The binder covers a mostly loop-built patch on a DUF1203 domain-containing protein from Pseudoalteromonas. On this surface, a phenylalanine and a leucine offer nonpolar contact, lysines and an arginine supply positive charge, and proline-containing loops lie alongside. The binder is a helical minibinder of 63 residues. All structures and binding outcomes here come from computational prediction, not from measurement.

Target sequence: MTSKFRFVALKKEQFDSYMELSDEELAIHHAKWMIVDKEPGYPCRVSLEDAKIGERVLFIPYWHHDVQSAYRAMGTILVRERARNTQFEVNQVPTMLHHRFLSVKVYDSSNMMIAHDLAKGSELEVKLRSQFQNPNAAYIHLHYASPGCFCSAVYRA

Starting binder: REEEVREIKAVMRRDLVGSDFDFKDPEDRAIIRQFVRDYAIAHGFDSSDEFVEYTVDAFEALL

Here is the predicted structure of the unmutated complex.
């Protein structure tokens, strides 16, 4: 049983169609641009980096757990206008999470939550490896404990 | 302003109590400040450093 994990961020291509919409068209999708006015404060779900002051970030509802279970869920996320796709190594934690408190939601292969925890970002590598020692742990979703928004998926590696 | 502080203190009680945060440890306090700031930004509240520190101090005083 491996205790290895890999972060998998959202892909920029999922949001390309929104990047060219007018504010009125975005509003039809319940989305809008926000201007970043504090760093750190606007974590992107594609690059898994905090956006910089002056950037535009897309504020948009997203089905982060669009599965056939009672845990089907959506919520708002932020995506930098010029987000770049990113790749993570085995057991690598995004550096921006070091100063955050995370909700850890562990799902089985039937998309049912079988464990949950809260973790300081500095403890996250240890806690993620520990959760994947359970053979029924298929994947993990991280949410920012404040205000509860989806952060990233983490898969067994 | 005070209504914003009250709301954030309630969230801090819900989410931070029961974890092993030490409000006097600089690393833990940095995480707590970010928790408050992220909430404030998401809700359109004051997110200035002064507001964040005031809110953390006000919550710490209840412990």

Each design mutates the reference, meaning the best design so far, which at first is the starting binder. Mutations are always in the binder.

F21, in the loop between the binder's first two helices, rests against the target's F101 and K120. Is F21→Y a predicted upgrade?

Prediction: No, a large downgrade. The variant cannot be placed reliably on the target, so its contacts are unknown. Tyrosine adds only a hydroxyl, which suggests that this spot lacks either room or a partner for a polar group.

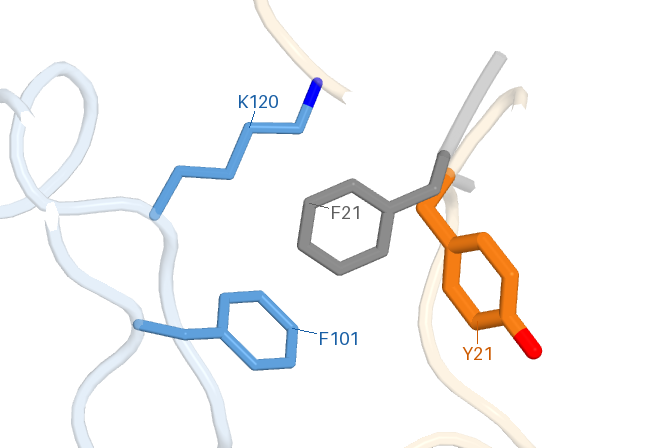
F21→Y beside the target's F101 and K120, with the old side chain gray, the new one orange and target residues blue. Dashes in these pictures mark polar contacts in a single prediction; the text counts only contacts that most of the models share.

I31, on the binder's second helix, nestles among the target's H99, R100, F101 and K120. Is the I31→M variant expected to retain less affinity than the reference?

Prediction: Yes, it retains less. Methionine keeps H99 and K120 but lets go of R100 and F101. A long, flexible side chain may fit here less well than a compact, branched one.

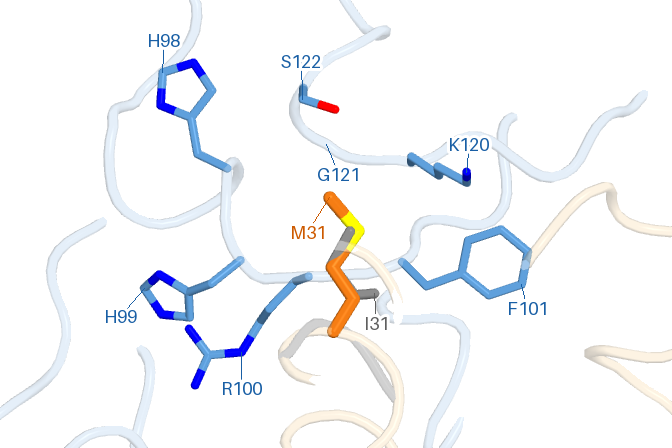
I31→M with the target's stretch from H98 to F101, and K120 to S122.

D38, further along that helix, forms a salt bridge with the target's R100. Is modelled binding diminished in the D38→E variant?

Prediction: Yes, greatly diminished. Glutamate keeps the bridge and presses against the target's G41 and R100, while the binder's Y39 settles against the target's S146. However, the longer side chain also brings its negative charge near the target's D50, and that repulsion probably outweighs the added contact.

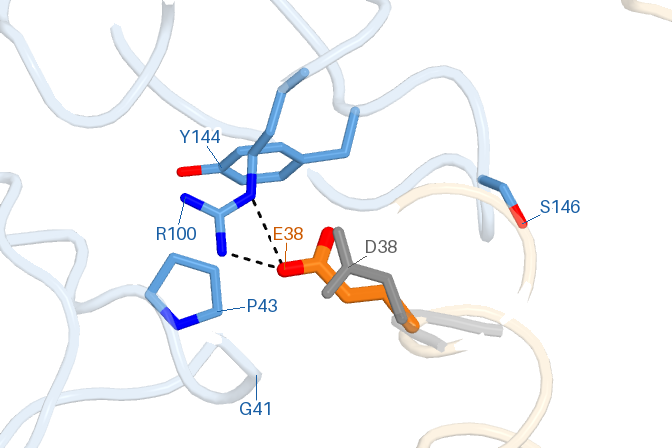
D38→E among the target's G41, P43, R100, Y144 and S146.

S48, in the loop before the binder's third helix, only grazes the target's K38. Does S48→P compromise predicted binding relative to the reference?

Prediction: Yes, severely. No dependable bound arrangement emerges. So faint a contact hardly explains this, but proline restricts the backbone and removes its amide hydrogen, which could distort the loop.

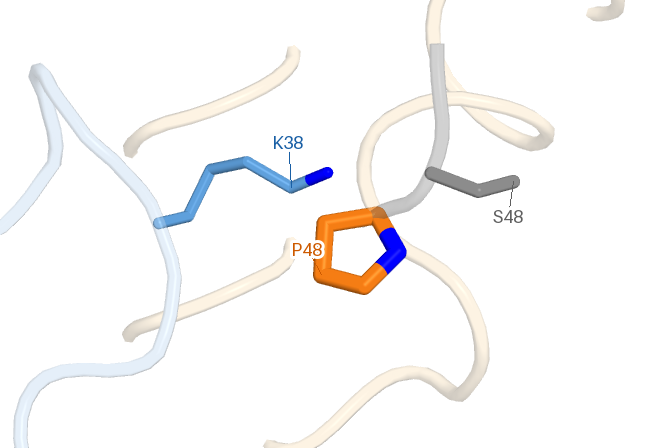
S48→P near the target's K38, with the variant laid onto the earlier design's pose.

The binder's I31 contacts the target's H99 to F101 and K120, its D38 pairs with the target's R100, and its H43, at the end of the second helix, brushes the target's P147. Is I31→V/D38→E/H43→N an expected upgrade?

Prediction: No, a steep downgrade, with no trustworthy placement on the target. D38→E is very costly alone and could account for this, so little can be concluded about the other two mutations.

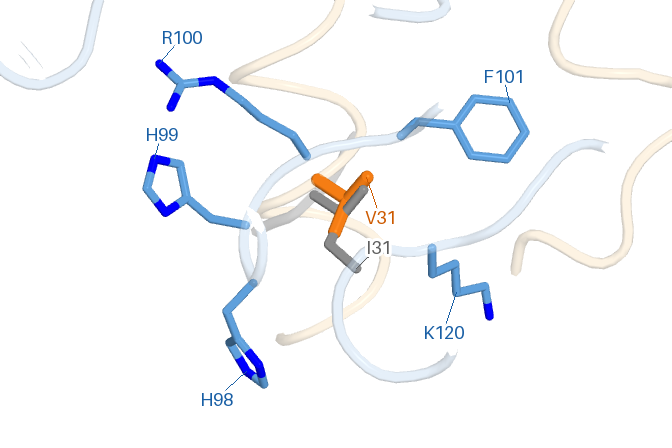
I31→V, one mutation of this design, with the target's H98 to F101 and K120.

R37, on the binder's second helix, makes only glancing contact with the target's K38, E39 and P40. Is the R37→S variant predicted to retain less affinity than the reference?

Prediction: No, it holds more, and becomes the reference. Serine hydrogen-bonds to the target's K38, which also gains a hydrogen bond to the backbone of the binder's S47 and a salt bridge with the binder's D49. Removing a bulky positive neighbour plausibly lets the lysine reach these partners.

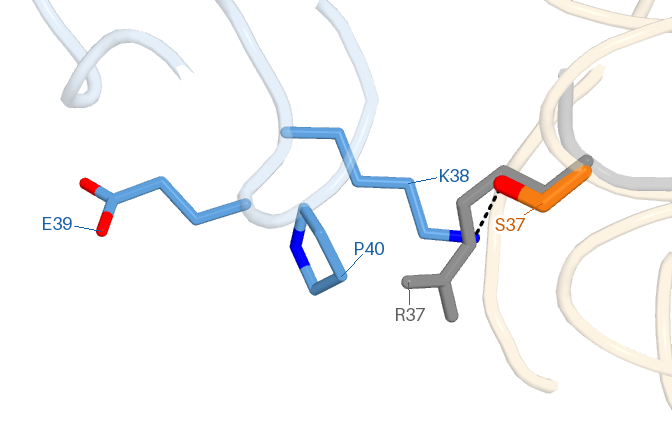
R37→S facing the target's K38, E39 and P40.

A42, late in the binder's second helix, lies against the target's P147. Is computed binding diminished in the A42→F variant?

Prediction: No, it is undiminished, though no better, and alanine stays. Phenylalanine meets the same proline and finds no further partner. The position seems to have room for bulk without rewarding it.

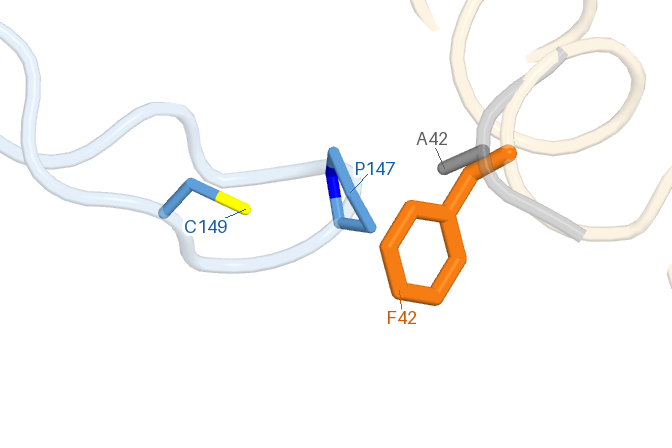
A42→F next to the target's P147 and C149.

The binder's F21 still leans on the target's F101 and K120. Now that serine occupies binder position 37, does F21→Y compromise predicted binding?

Prediction: Yes, it compromises it heavily, and again the complex is too uncertain to read. The same result in two backgrounds strengthens the inference that the hydroxyl itself is unwelcome.

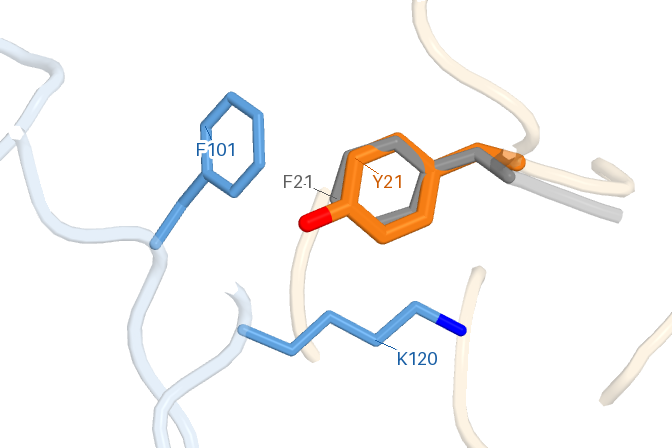
F21→Y in this background, shown with the target's F101 and K120.

S19, in the binder's first loop, skims the target's F101 and L118. On the binder's second helix, A30 scarcely reaches the target's H99, while I31 sits against its H99 to F101 and K120. Is S19→Q/A30→K/I31→T a predicted upgrade?

Prediction: Yes, an upgrade, and all three mutations are carried forward. Q19 lies against the target's F101 and L118, and K30 against its H99. T31 keeps the target's H99 and R100 but gives up F101 and K120, and the binder's E27 gains a hydrogen bond to H99. The longer side chains may cover more surface while threonine preserves a branched shape, but no single mutation can be credited.

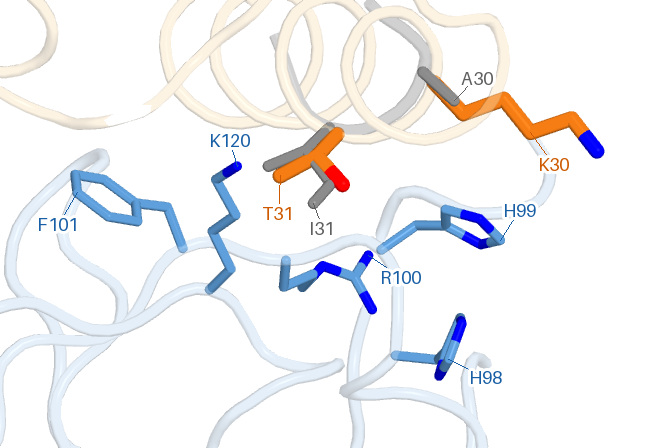
I31→T and A30→K with the target's H98 to F101 and K120.

Q34, midway along the binder's second helix, hydrogen-bonds to the backbone of the target's P40 and touches both P40 and R100. Is the Q34→E variant expected to retain less affinity than the reference?

Prediction: Yes, it retains less. Glutamate contacts the target's P40 and H99, but the hydrogen bond and the R100 contact disappear. Proline's backbone offers only a carbonyl for such a bond, so the likely problem is that glutamine's amide can donate a hydrogen and a charged carboxylate cannot.

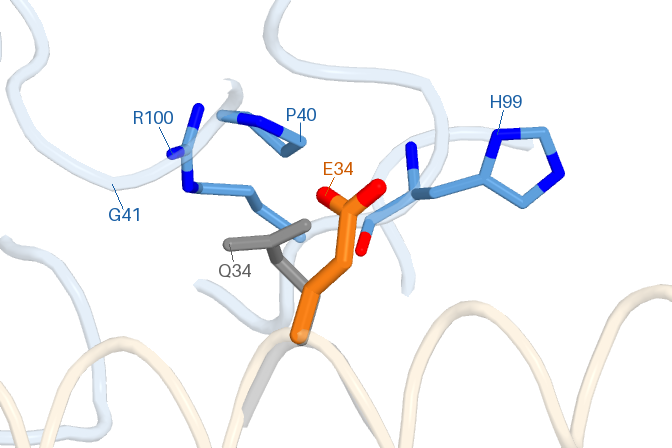
Q34→E between the target's P40, G41, H99 and R100.

Along the binder's second helix, T31 touches the target's H99 and R100, Q34 bonds to its P40 backbone, and S37 bonds to its K38. Is modelled binding diminished in the T31→S/Q34→V/S37→N variant?

Prediction: Yes, diminished. S31 touches the target's H99 and F101, V34 keeps only R100, and N37 bonds to both K38 and the P40 backbone. Elsewhere, the target's F101 loses the binder's Q19 and F35 while gaining its I32, and the binder's E27 moves against the target's H99. The reshuffled packing or the loss of glutamine may be responsible, but the mutations are not separated.

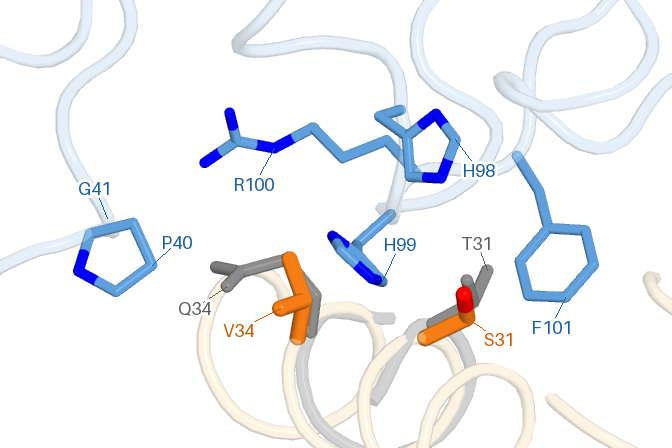
T31→S and Q34→V with the target's P40, G41 and H98 to F101.

The binder's D38 pairs with the target's R100, its A42 meets the target's P147, and its D49, on the third helix, pairs with the target's K38. Does D38→E/A42→N/D49→R compromise predicted binding?

Prediction: Yes, by a wide margin. E38 keeps its salt bridge but again approaches the target's D50. N42 stays on the target's P147, while R49 finds no lasting partner. The binder's Y39 gains contact with the target's S146, but its Q34 loses the bond to P40. Both the charge clash and the broken lysine pairing probably hurt, in unknown proportions.

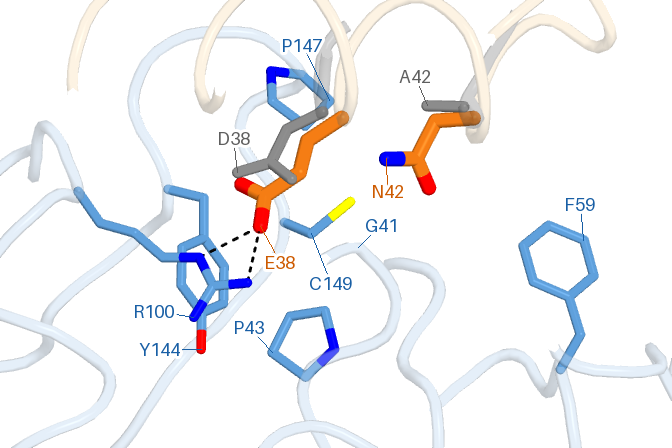
D38→E and A42→N amid target residues including G41, R100, Y144 and P147.

The binder's D28, on the second helix, forms a salt bridge with the target's K120, as its D49 does with the target's K38. The binder's Y39 lightly touches the target's S146 and P147. Is D28→N/Y39→F/D49→S an expected upgrade?

Prediction: No, a major downgrade, leaving the binder's position unresolved. Neutralizing the acidic partners of both lysines is a plausible cause, although the loss of the tyrosine hydroxyl may also contribute.

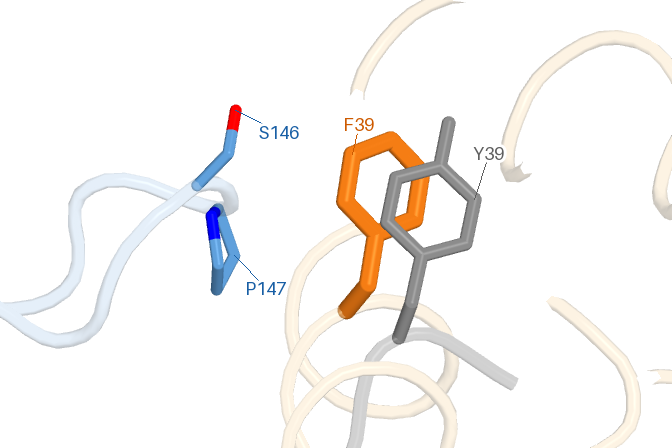
Y39→F, one mutation of this design, by the target's S146 and P147.

D15, on the binder's first helix, sits almost out of reach of the target's F101, L118 and A145. Is the D15→L variant predicted to retain less affinity than the reference?

Prediction: No, it holds more, and takes over as the reference. Leucine touches the same residues just as faintly, so the contacts do not explain the gain. Perhaps an uncharged side chain suits these nonpolar surroundings, or leucine steadies the helix better than aspartate.

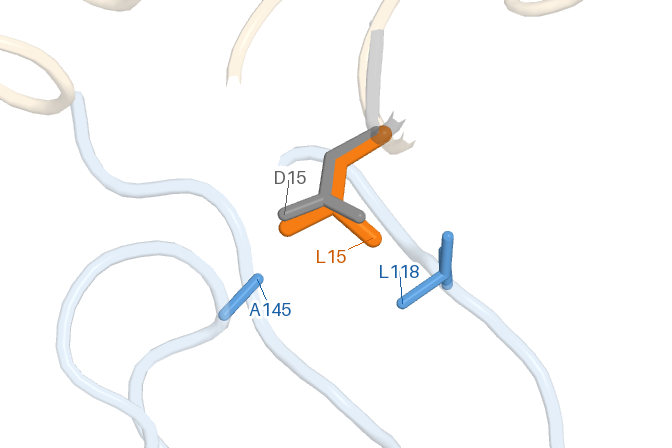
D15→L near the target's L118 and A145.

E27, early in the binder's second helix, hydrogen-bonds to the target's H99. Is computed binding diminished in the E27→F variant?

Prediction: Yes, diminished. The ring spreads over the target's H98, H99 and S122 but cannot keep the hydrogen bond. On such a polar patch, broader nonpolar contact appears to be a poor exchange.

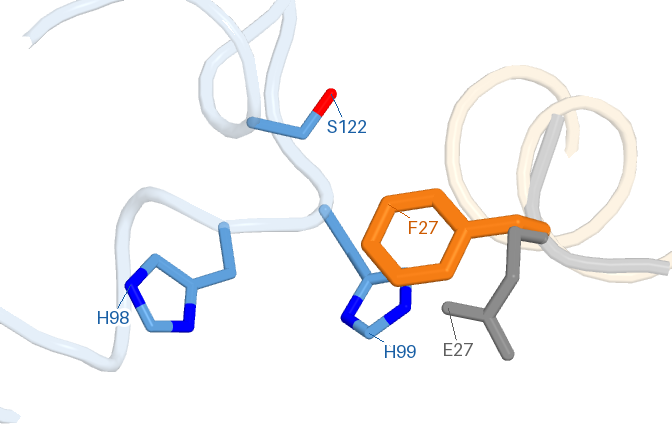
E27→F against the target's H98, H99 and S122.

D20, in the binder's first loop, hydrogen-bonds through its backbone to the target's K120. Does D20→I compromise predicted binding relative to the reference?

Prediction: Yes, drastically, and no credible docking is found. Isoleucine has the same backbone atoms, so the effect may be indirect. Aspartate tolerates turn geometries that branched isoleucine resists, and a reshaped loop could also displace the binder's neighbouring F21.

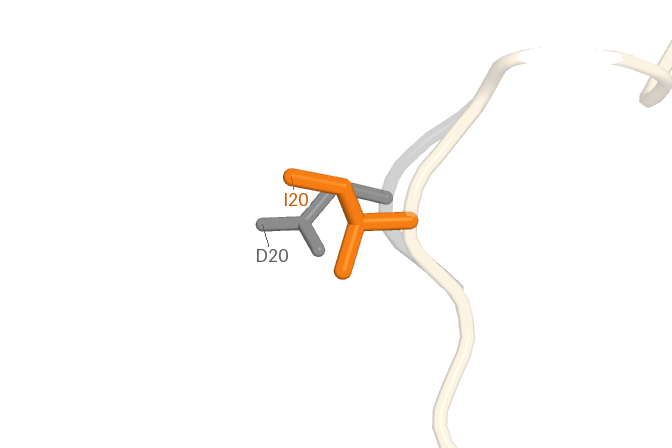
D20→I, with the variant laid onto the earlier design's pose and no target residue close enough to be drawn.

The best design overall carries D15→L/S19→Q/A30→K/I31→T/R37→S. It is predicted to bind far better than the starting binder, and its interface is modelled with confidence.

Final binder: REEEVREIKAVMRRLLVGQDFDFKDPEDRKTIRQFVSDYAIAHGFDSSDEFVEYTVDAFEALL

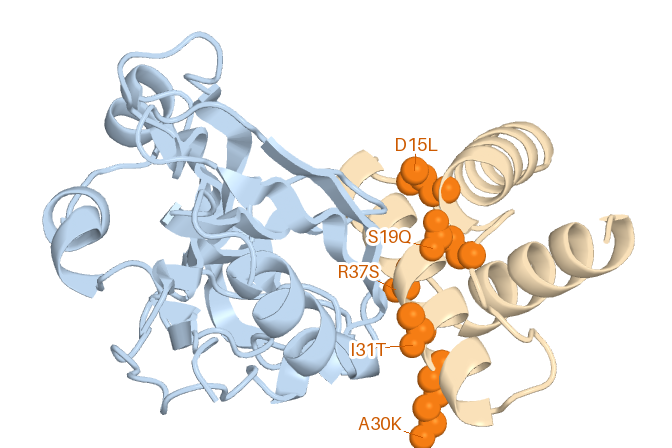
The whole final complex, with the target pale blue, the binder pale orange and the side chains that differ from the start as orange spheres.

The predictions favor nonpolar cover for the target's F101, supplied by the binder's L16, F21 and F35, with leucine nearby at 15. They also favor acidic partners for the target's positive charges: binder D28 for K120, D38 for R100, and D49 for K38. A small polar residue at binder position 37 appears to help engage that last lysine. The binder's Q34 donates a hydrogen bond to the target's P40 backbone, its E27 bonds to the target's H99, and its I41 rests on the target's K38, G41 and Y42. Binder Q19, K30 and T31 are favored as a set.

In the binder, the predictions argue against tyrosine at 21, methionine at 31, phenylalanine at 27, and glutamate at 34 or 38, the last of which strays toward the target's D50. Bulk at 42 brings no expected gain, and the loops appear to be best left without isoleucine at 20 or proline at 48.